# Fitting an antibody to an acidic face of acyl carrier protein

This site on a Bacillota acyl carrier protein mixes exposed aliphatic side chains with carboxylates and a stretch of open loop backbone. Covering the greasy parts is generally favourable, but it also strips water from the neighbouring polar groups, which then need new partners. Here the binder facing that problem is an antibody Fv.

The target sequence: MTEEVILEKIIALIKKQRSRIDFDITEKTALKDDLGVDSIELVEFVINIEDEFGIDIPDEDVDGMVSMGDMLNYLVKRLNQS

The starting Fv: VH: QVQLQESGPGLVKPSETLSLTCTVSGFSLTLHYGHWVRQAPGKGLEWLGVISTNGRTSYNTPFTSRLTISVDTSKNQFSLKLSSVTAADTAVYYCARGHARALDHWGQGTLVTVSS VL: EIVLTQSPDFQSVTPKEKVTITCRASQSVGKLLHWYQQKPDQSPKLLIKHASTLESGIPSRFSGSGSGTDFTLTINSLEAEDAATYYCQQYLGTSYTFGQGTKLEIK

Backbone model:
Amino acid sequence: MTEEVILEKIIALIKKQRSRIDFDITEKTALKDDLGVDSIELVEFVINIEDEFGIDIPDEDVDGMVSMGDMLNYLVKRLNQS
Amino acid sequence: QVQLQESGPGLVKPSETLSLTCTVSGFSLTLHYGHWVRQAPGKGLEWLGVISTNGRTSYNTPFTSRLTISVDTSKNQFSLKLSSVTAADTAVYYCARGHARALDHWGQGTLVTVSS
Amino acid sequence: EIVLTQSPDFQSVTPKEKVTITCRASQSVGKLLHWYQQKPDQSPKLLIKHASTLESGIPSRFSGSGSGTDFTLTINSLEAEDAATYYCQQYLGTSYTFGQGTKLEIK
């Protein structure tokens, strides 16, 4: 699965989780500050990612991510391990 | 097809260590969490703990001092050790696959009786 | 710590009726709530994940709804094979993961 396809799926999941997005979603988008209004929304986003890509992501791996780019790079690495 | 199978002794003496192994197939423990859940006779489900894809564990609070979950990915196995058991630990023990924080596949369960 | 409280604990039901089971979380869990069915002498089986998504192979008479603290499992037109105990479950890193269960029996 290519990086571009992974990014498209991530953006689609964000749009599905939040009915309104008032900013452009890029790899610089902050996972907490821009996407997660609260801790529950961030957990829901991560779970939607897990469900879409068929993998489970440890909480400590998520804690190390700041941006969409971090999540994208993480997924590229994890999906190449399967 | 995803499968999980519990194995281990069905009878354990009080104060000893309960030890079970879950053998999995159809998925990798590097991609999905492994869970242990138990059910005392006539009671509800009690979550014991999880081993994550990076080998780190999280345990239900009452068990933090007695419970160890471990994984051997080369054997497609993860294991449960519960120390200092009493009759209260008599239960059916299930292993289950985690996915998106749900337990989407379960083993058939194994009864462990704690008795002299 | 998040406590899940189901209602009712027990219900005697008639085939073809609509059955509703509720689960209340002590604090918001968003949509991070799952439903399981456990038939007598069997392992639990995942029915519904993320409040409302039906698991593959589960009959369409099962549905789930809710968000936040209040969740509902609905069985439209109950079948005799639906006699089982139903559990809700969430996991947000707390020590509580399952509700106490709701047992359905056929009248």

Every structure and outcome here comes from computation, with no assay behind it. Numbering runs sequentially along each chain and follows no antibody scheme. Binder residues are marked heavy or light, and each variant is a single swap compared with the working design, the best one up to that point.

At the start, heavy L31, H32 and Y33 hydrogen bond to the target loop that runs from G54 to P58. Around it, heavy R56, heavy R101 and light K49 form salt bridges with target E60, D59 and D51 respectively. The light chain lies along the target helix that carries V43, E44 and I47.

## 1. Light K31R

Light K31R, in CDR-L1, leaves the ranking about where it was. Lysine and arginine both hydrogen bond to target E44 through their own backbone, so the choice between these basic side chains probably matters little. The working design keeps lysine.

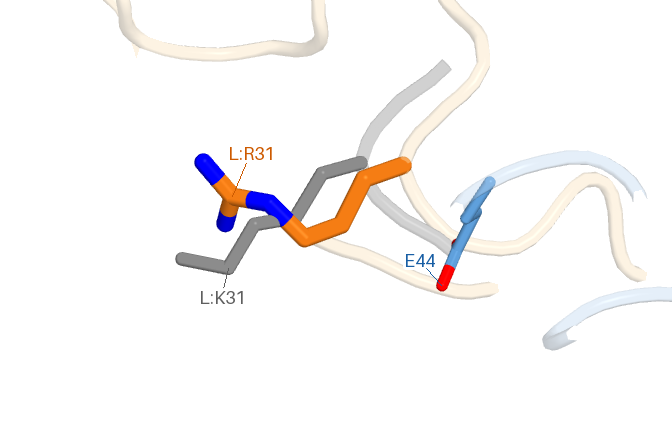
Light K31R beside target E44, with the old side chain in gray, the new one in orange and the target in blue. These views use one predicted model apiece and draw its polar contacts as dashes; the text counts only contacts that most of the models share.

## 2. Heavy R101W

The predicted effect of heavy R101W, in CDR-H3, is strongly negative. Arginine lies against target I47 and pairs its charge with D59, serving both the greasy and the acidic character of the site. Tryptophan is neutral, broad and rigid, so lost charge or poor fit could be responsible. The variant yields no reliable structure to settle the question, and arginine stays.

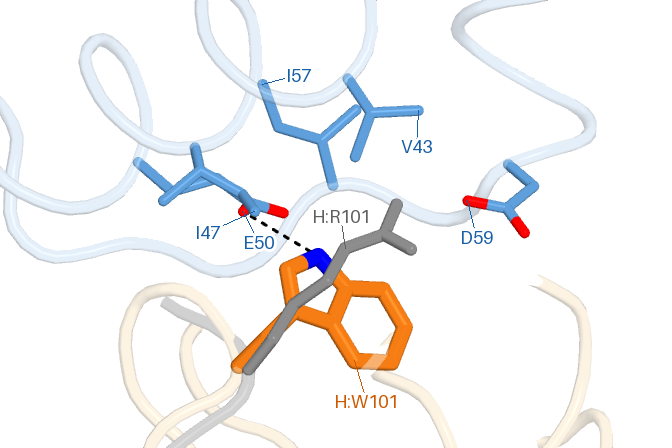
Heavy R101W among target V43, I47, E50, I57 and D59.

## 3. Heavy H32A

With heavy H32A, in CDR-H1, predicted affinity is essentially unchanged. The histidine's hydrogen bond to the backbone of target G54 goes, and alanine only grazes D56. Nearby, heavy H99 moves its hydrogen bond from target D51 to D56, heavy Y33 loses its backbone bond to D56, and light L92 meets target I40. These shifts may offset one another, and the swap is not carried forward.

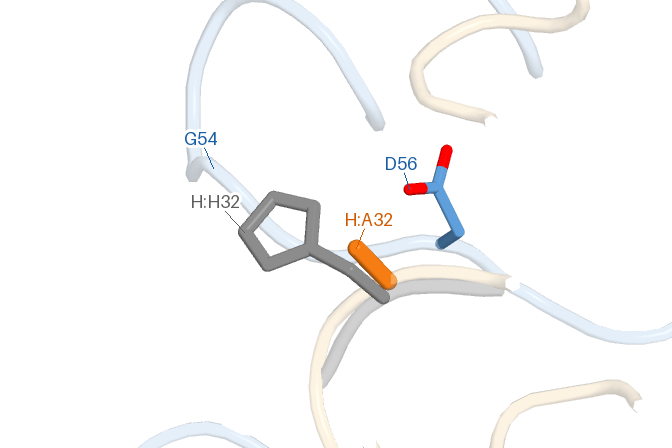
Heavy H32A next to target G54 and D56.

## 4. Heavy H99L

Heavy H99L, in CDR-H3, ranks higher. Histidine hydrogen bonds to target D51 and rests against D51 and G54. Leucine gives up D51 to lie across G54 and I55, while light L92 gains contact with target I40. The likely reading is that nonpolar cover at the start of the loop is worth more than a bond to a carboxylate that light K49 can already serve. This variant becomes the working design.

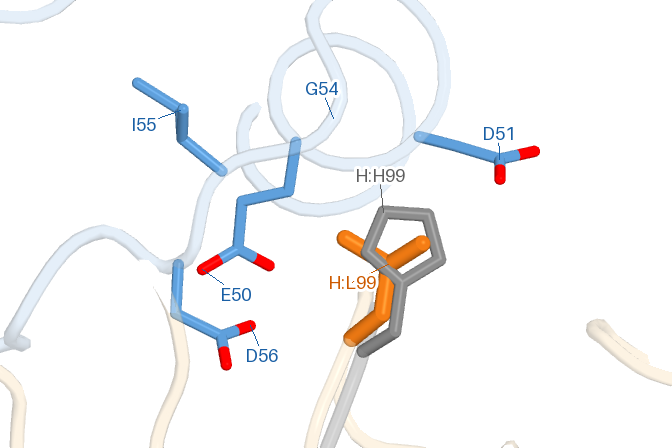
Heavy H99L with target E50, D51, G54, I55 and D56.

## 5. Heavy Y33F

The modelled interface deteriorates sharply with heavy Y33F, in CDR-H1. Tyrosine sits against target D56 and P58, bonds to D56 through its backbone, and reaches the backbone of I57 with its hydroxyl. Phenylalanine lacks only that hydroxyl, yet the complex can no longer be placed with confidence. This suggests that a ring here needs its polar tip, and tyrosine is retained.

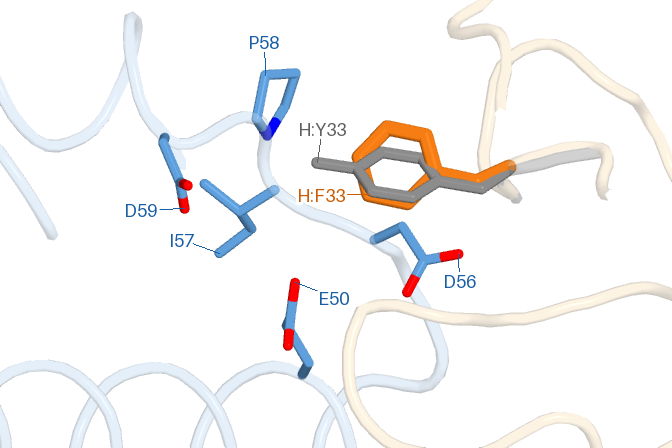
Heavy Y33F, laid onto the earlier design's pose, with target E50, D56, I57, P58 and D59.

## 6. Light G93A

Light G93A, in CDR-L3, ranks level with the working design. Glycine only brushes target D59, and alanine finds no lasting partner. Light H50 picks up contact with target D51, to no evident benefit. The position seems peripheral and remains glycine.

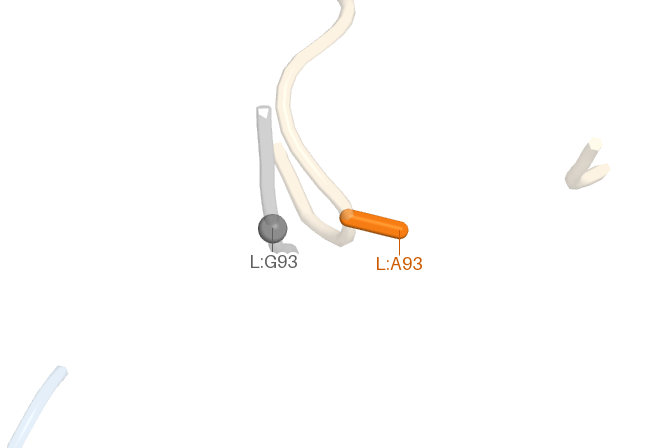
Light G93A, with no target residue close enough to be drawn.

## 7. Heavy A100V

Predicted affinity is far lower for heavy A100V, in CDR-H3. Alanine sits close against the target helix near D51 while its backbone hydrogen bonds to D56. Valine gives no trustworthy pose to inspect, but its branched side chain plausibly crowds the helix and pulls that backbone out of position. Alanine is kept.

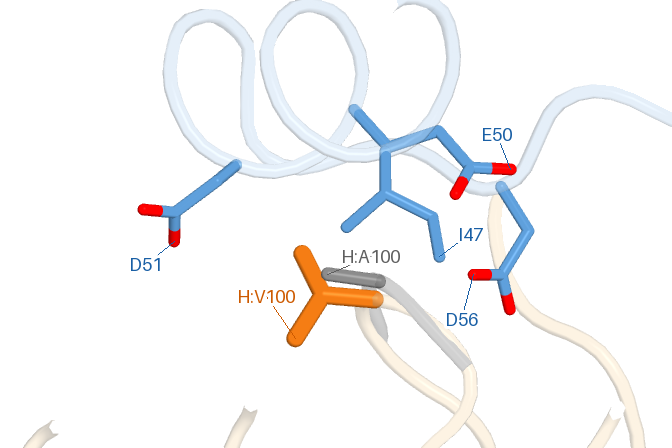
Heavy A100V amid target I47, E50, D51 and D56.

## 8. Light S28Y

Light S28Y, in CDR-L1, has a roughly neutral predicted effect. Serine hardly reaches target I40, whereas tyrosine rests against it. Perhaps a ring at this edge buries too little to pay for being held still. The working design keeps serine.

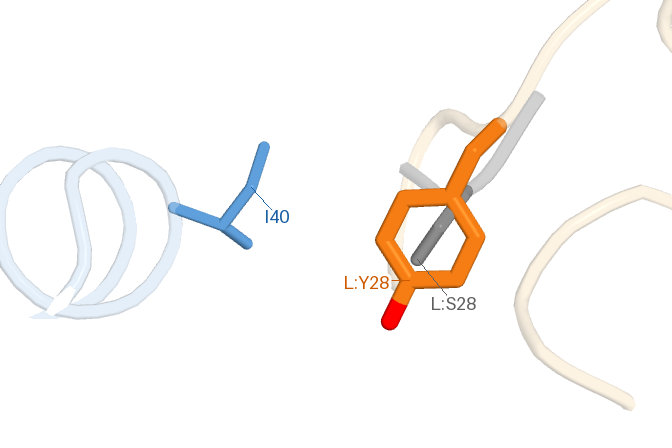
Light S28Y beside target I40.

## 9. Heavy R101D

Heavy R101D ranks far lower. In the current working design, this CDR-H3 arginine covers target I47, forms salt bridges with E50 and D59, and hydrogen bonds to the backbone of I57. Aspartate, for which no dependable pose emerges, would put a short, negative side chain near those acids. Taken with the tryptophan variant, this points to a need for both reach and positive charge, and arginine remains.

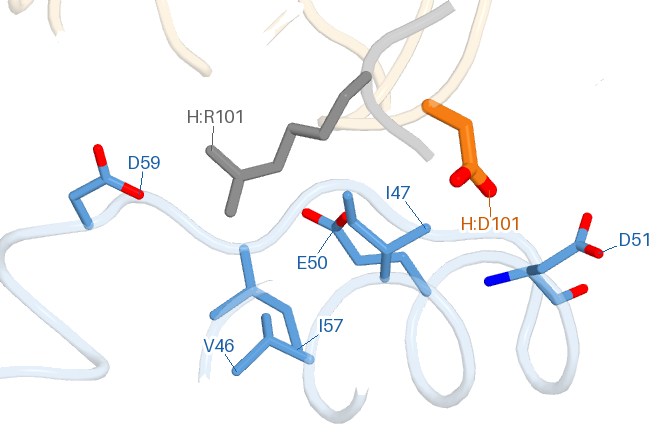
Heavy R101D, laid onto the earlier design's pose, with target V46, I47, E50, D51, I57 and D59.

## 10. Heavy G98N

With heavy G98N, in CDR-H3, the modelled interface improves greatly. Glycine scarcely meets target D56, while asparagine fits against it and adds a hydrogen bond. Target E50 also trades its salbridge with heavy R101 for contact with heavy A100. Since the heavy chain already surrounds D56, the amide probably supplies a partner to a group with little access to water. The swap joins heavy L99 in the working design.

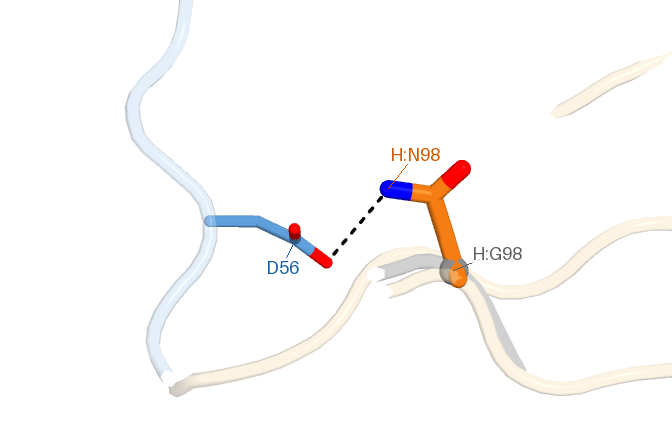
Heavy G98N next to target D56.

## 11. Light G30M

The predicted effect of light G30M, in CDR-L1, is positive. Glycine only skims target I40 and E44, whereas methionine lays a flexible, nonpolar side chain on I40. Elsewhere, heavy L31 loses contact with target S82. Burying the isoleucine is the likely benefit, although the neutral result for light S28Y suggests that it matters how I40 is covered. Methionine is carried forward.

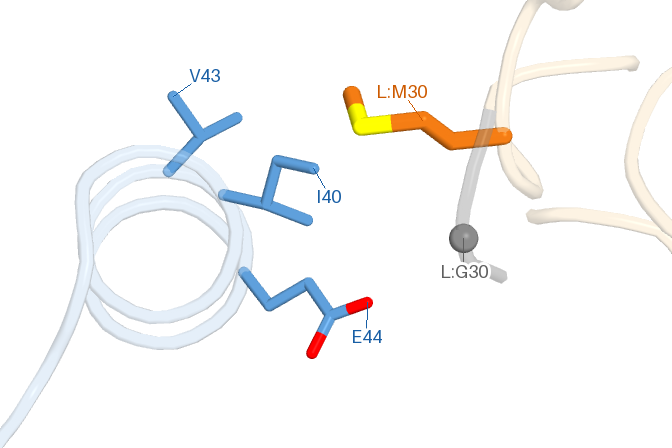
Light G30M with target I40, V43 and E44.

## 12. Heavy Y33S

Heavy Y33S lowers predicted affinity. Serine keeps the backbone bond to target D56 and adds one from its hydroxyl, but loses the ring's packing against D56 and P58 and the bond to I57. In CDR-H2, heavy T53 gains hydrogen bonds to target R78 and the D56 backbone, and heavy N54 meets P58, apparently without making up the loss. Of the residues tried here, only tyrosine combines a ring with a far-reaching hydroxyl, and it stays.

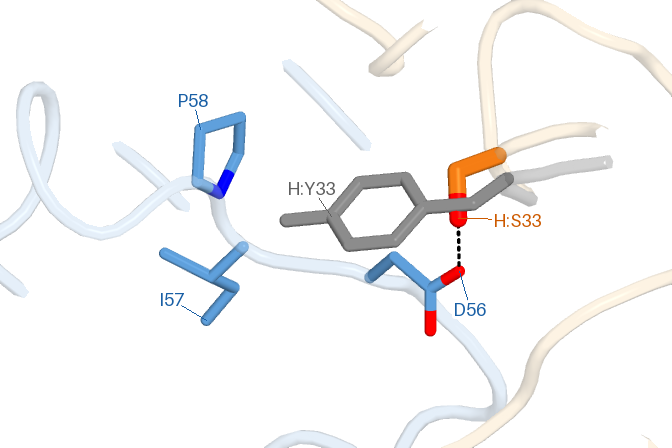
Heavy Y33S alongside target D56, I57 and P58.

## 13. Heavy T53S

Heavy T53S, in CDR-H2, ranks lower. Threonine makes only glancing contact with target D56, P58 and R78 in the working design, and serine makes none that persists. Such faint contacts do not explain the drop, though the methyl group might help shape the binder's loop. Threonine is retained.

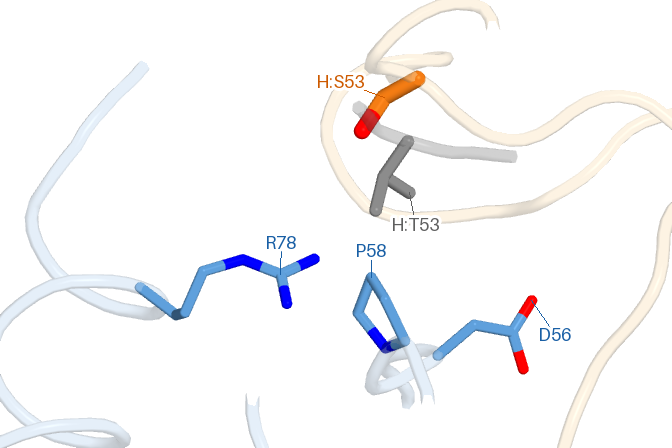
Heavy T53S near target D56, P58 and R78.

## 14. Heavy L99R

The modelled interface deteriorates with heavy L99R. Arginine leaves the leucine's patch on target G54 and I55 to form a salt bridge with D51 and a hydrogen bond to its backbone. Heavy L31 and N54 also gain contact with target S82 and P58 respectively. Histidine and arginine thus both engage D51 and both rank below leucine, which suggests that these polar bonds do not repay the lost water and nonpolar cover. Leucine stays.

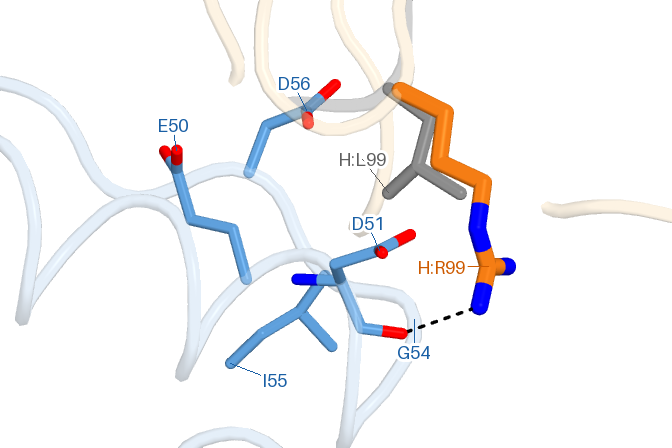
Heavy L99R with target E50, D51, G54, I55 and D56.

## 15. Heavy N98G

For heavy N98G, the predicted effect is negative. Returning to glycine removes the hydrogen bond and the close fit to target D56, with no other contact changing. This supports the idea that the asparagine side chain itself contributes, now with light M30 present as well. The working design keeps asparagine.

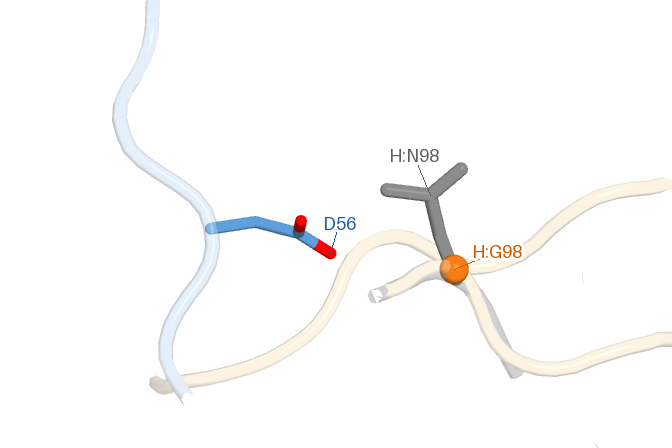
Heavy N98G beside target D56.

## What this target wants from a binder

The best design of the series carries heavy G98N, heavy H99L and light G30M. It ranks far higher than the start, and its interface is predicted with confidence.

Its sequence: VH: QVQLQESGPGLVKPSETLSLTCTVSGFSLTLHYGHWVRQAPGKGLEWLGVISTNGRTSYNTPFTSRLTISVDTSKNQFSLKLSSVTAADTAVYYCARNLARALDHWGQGTLVTVSS VL: EIVLTQSPDFQSVTPKEKVTITCRASQSVMKLLHWYQQKPDQSPKLLIKHASTLESGIPSRFSGSGSGTDFTLTINSLEAEDAATYYCQQYLGTSYTFGQGTKLEIK

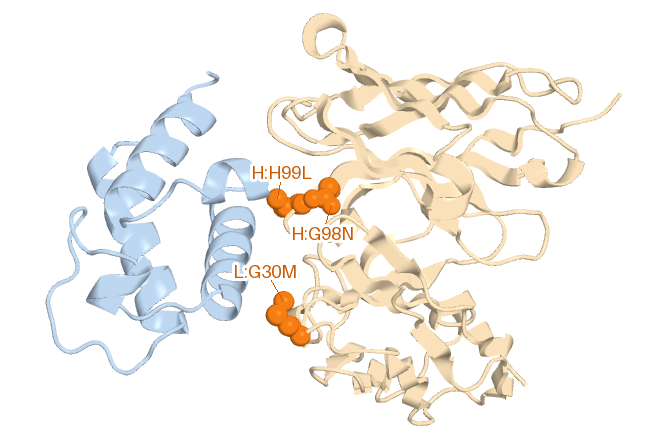
The whole final complex, with the target in pale blue, the binder in pale orange, and the side chains of heavy N98, heavy L99 and light M30 as orange spheres.

The predictions favor a binder built around target D56 and its loop, with hydrogen bonds from an amide at heavy 98 and from the backbones of heavy L31, Y33 and A100. Heavy 33 does best as tyrosine, with both ring and hydroxyl, and heavy 101 as arginine, spanning target I47 and D59. Nonpolar side chains are preferred at heavy 99, over target G54 and I55, and at light 30, over target I40. Light 28, 31 and 93 and heavy 32 tolerate the swaps tried without gaining from them.

The same predictions argue against branching at heavy 100, trimming heavy Y33 or T53, and putting an acid or a bulky aromatic at heavy 101. They also caution against adding positive charge simply because the target is acidic: at heavy 99, a leucine covering the loop ranks above an arginine making a salt bridge.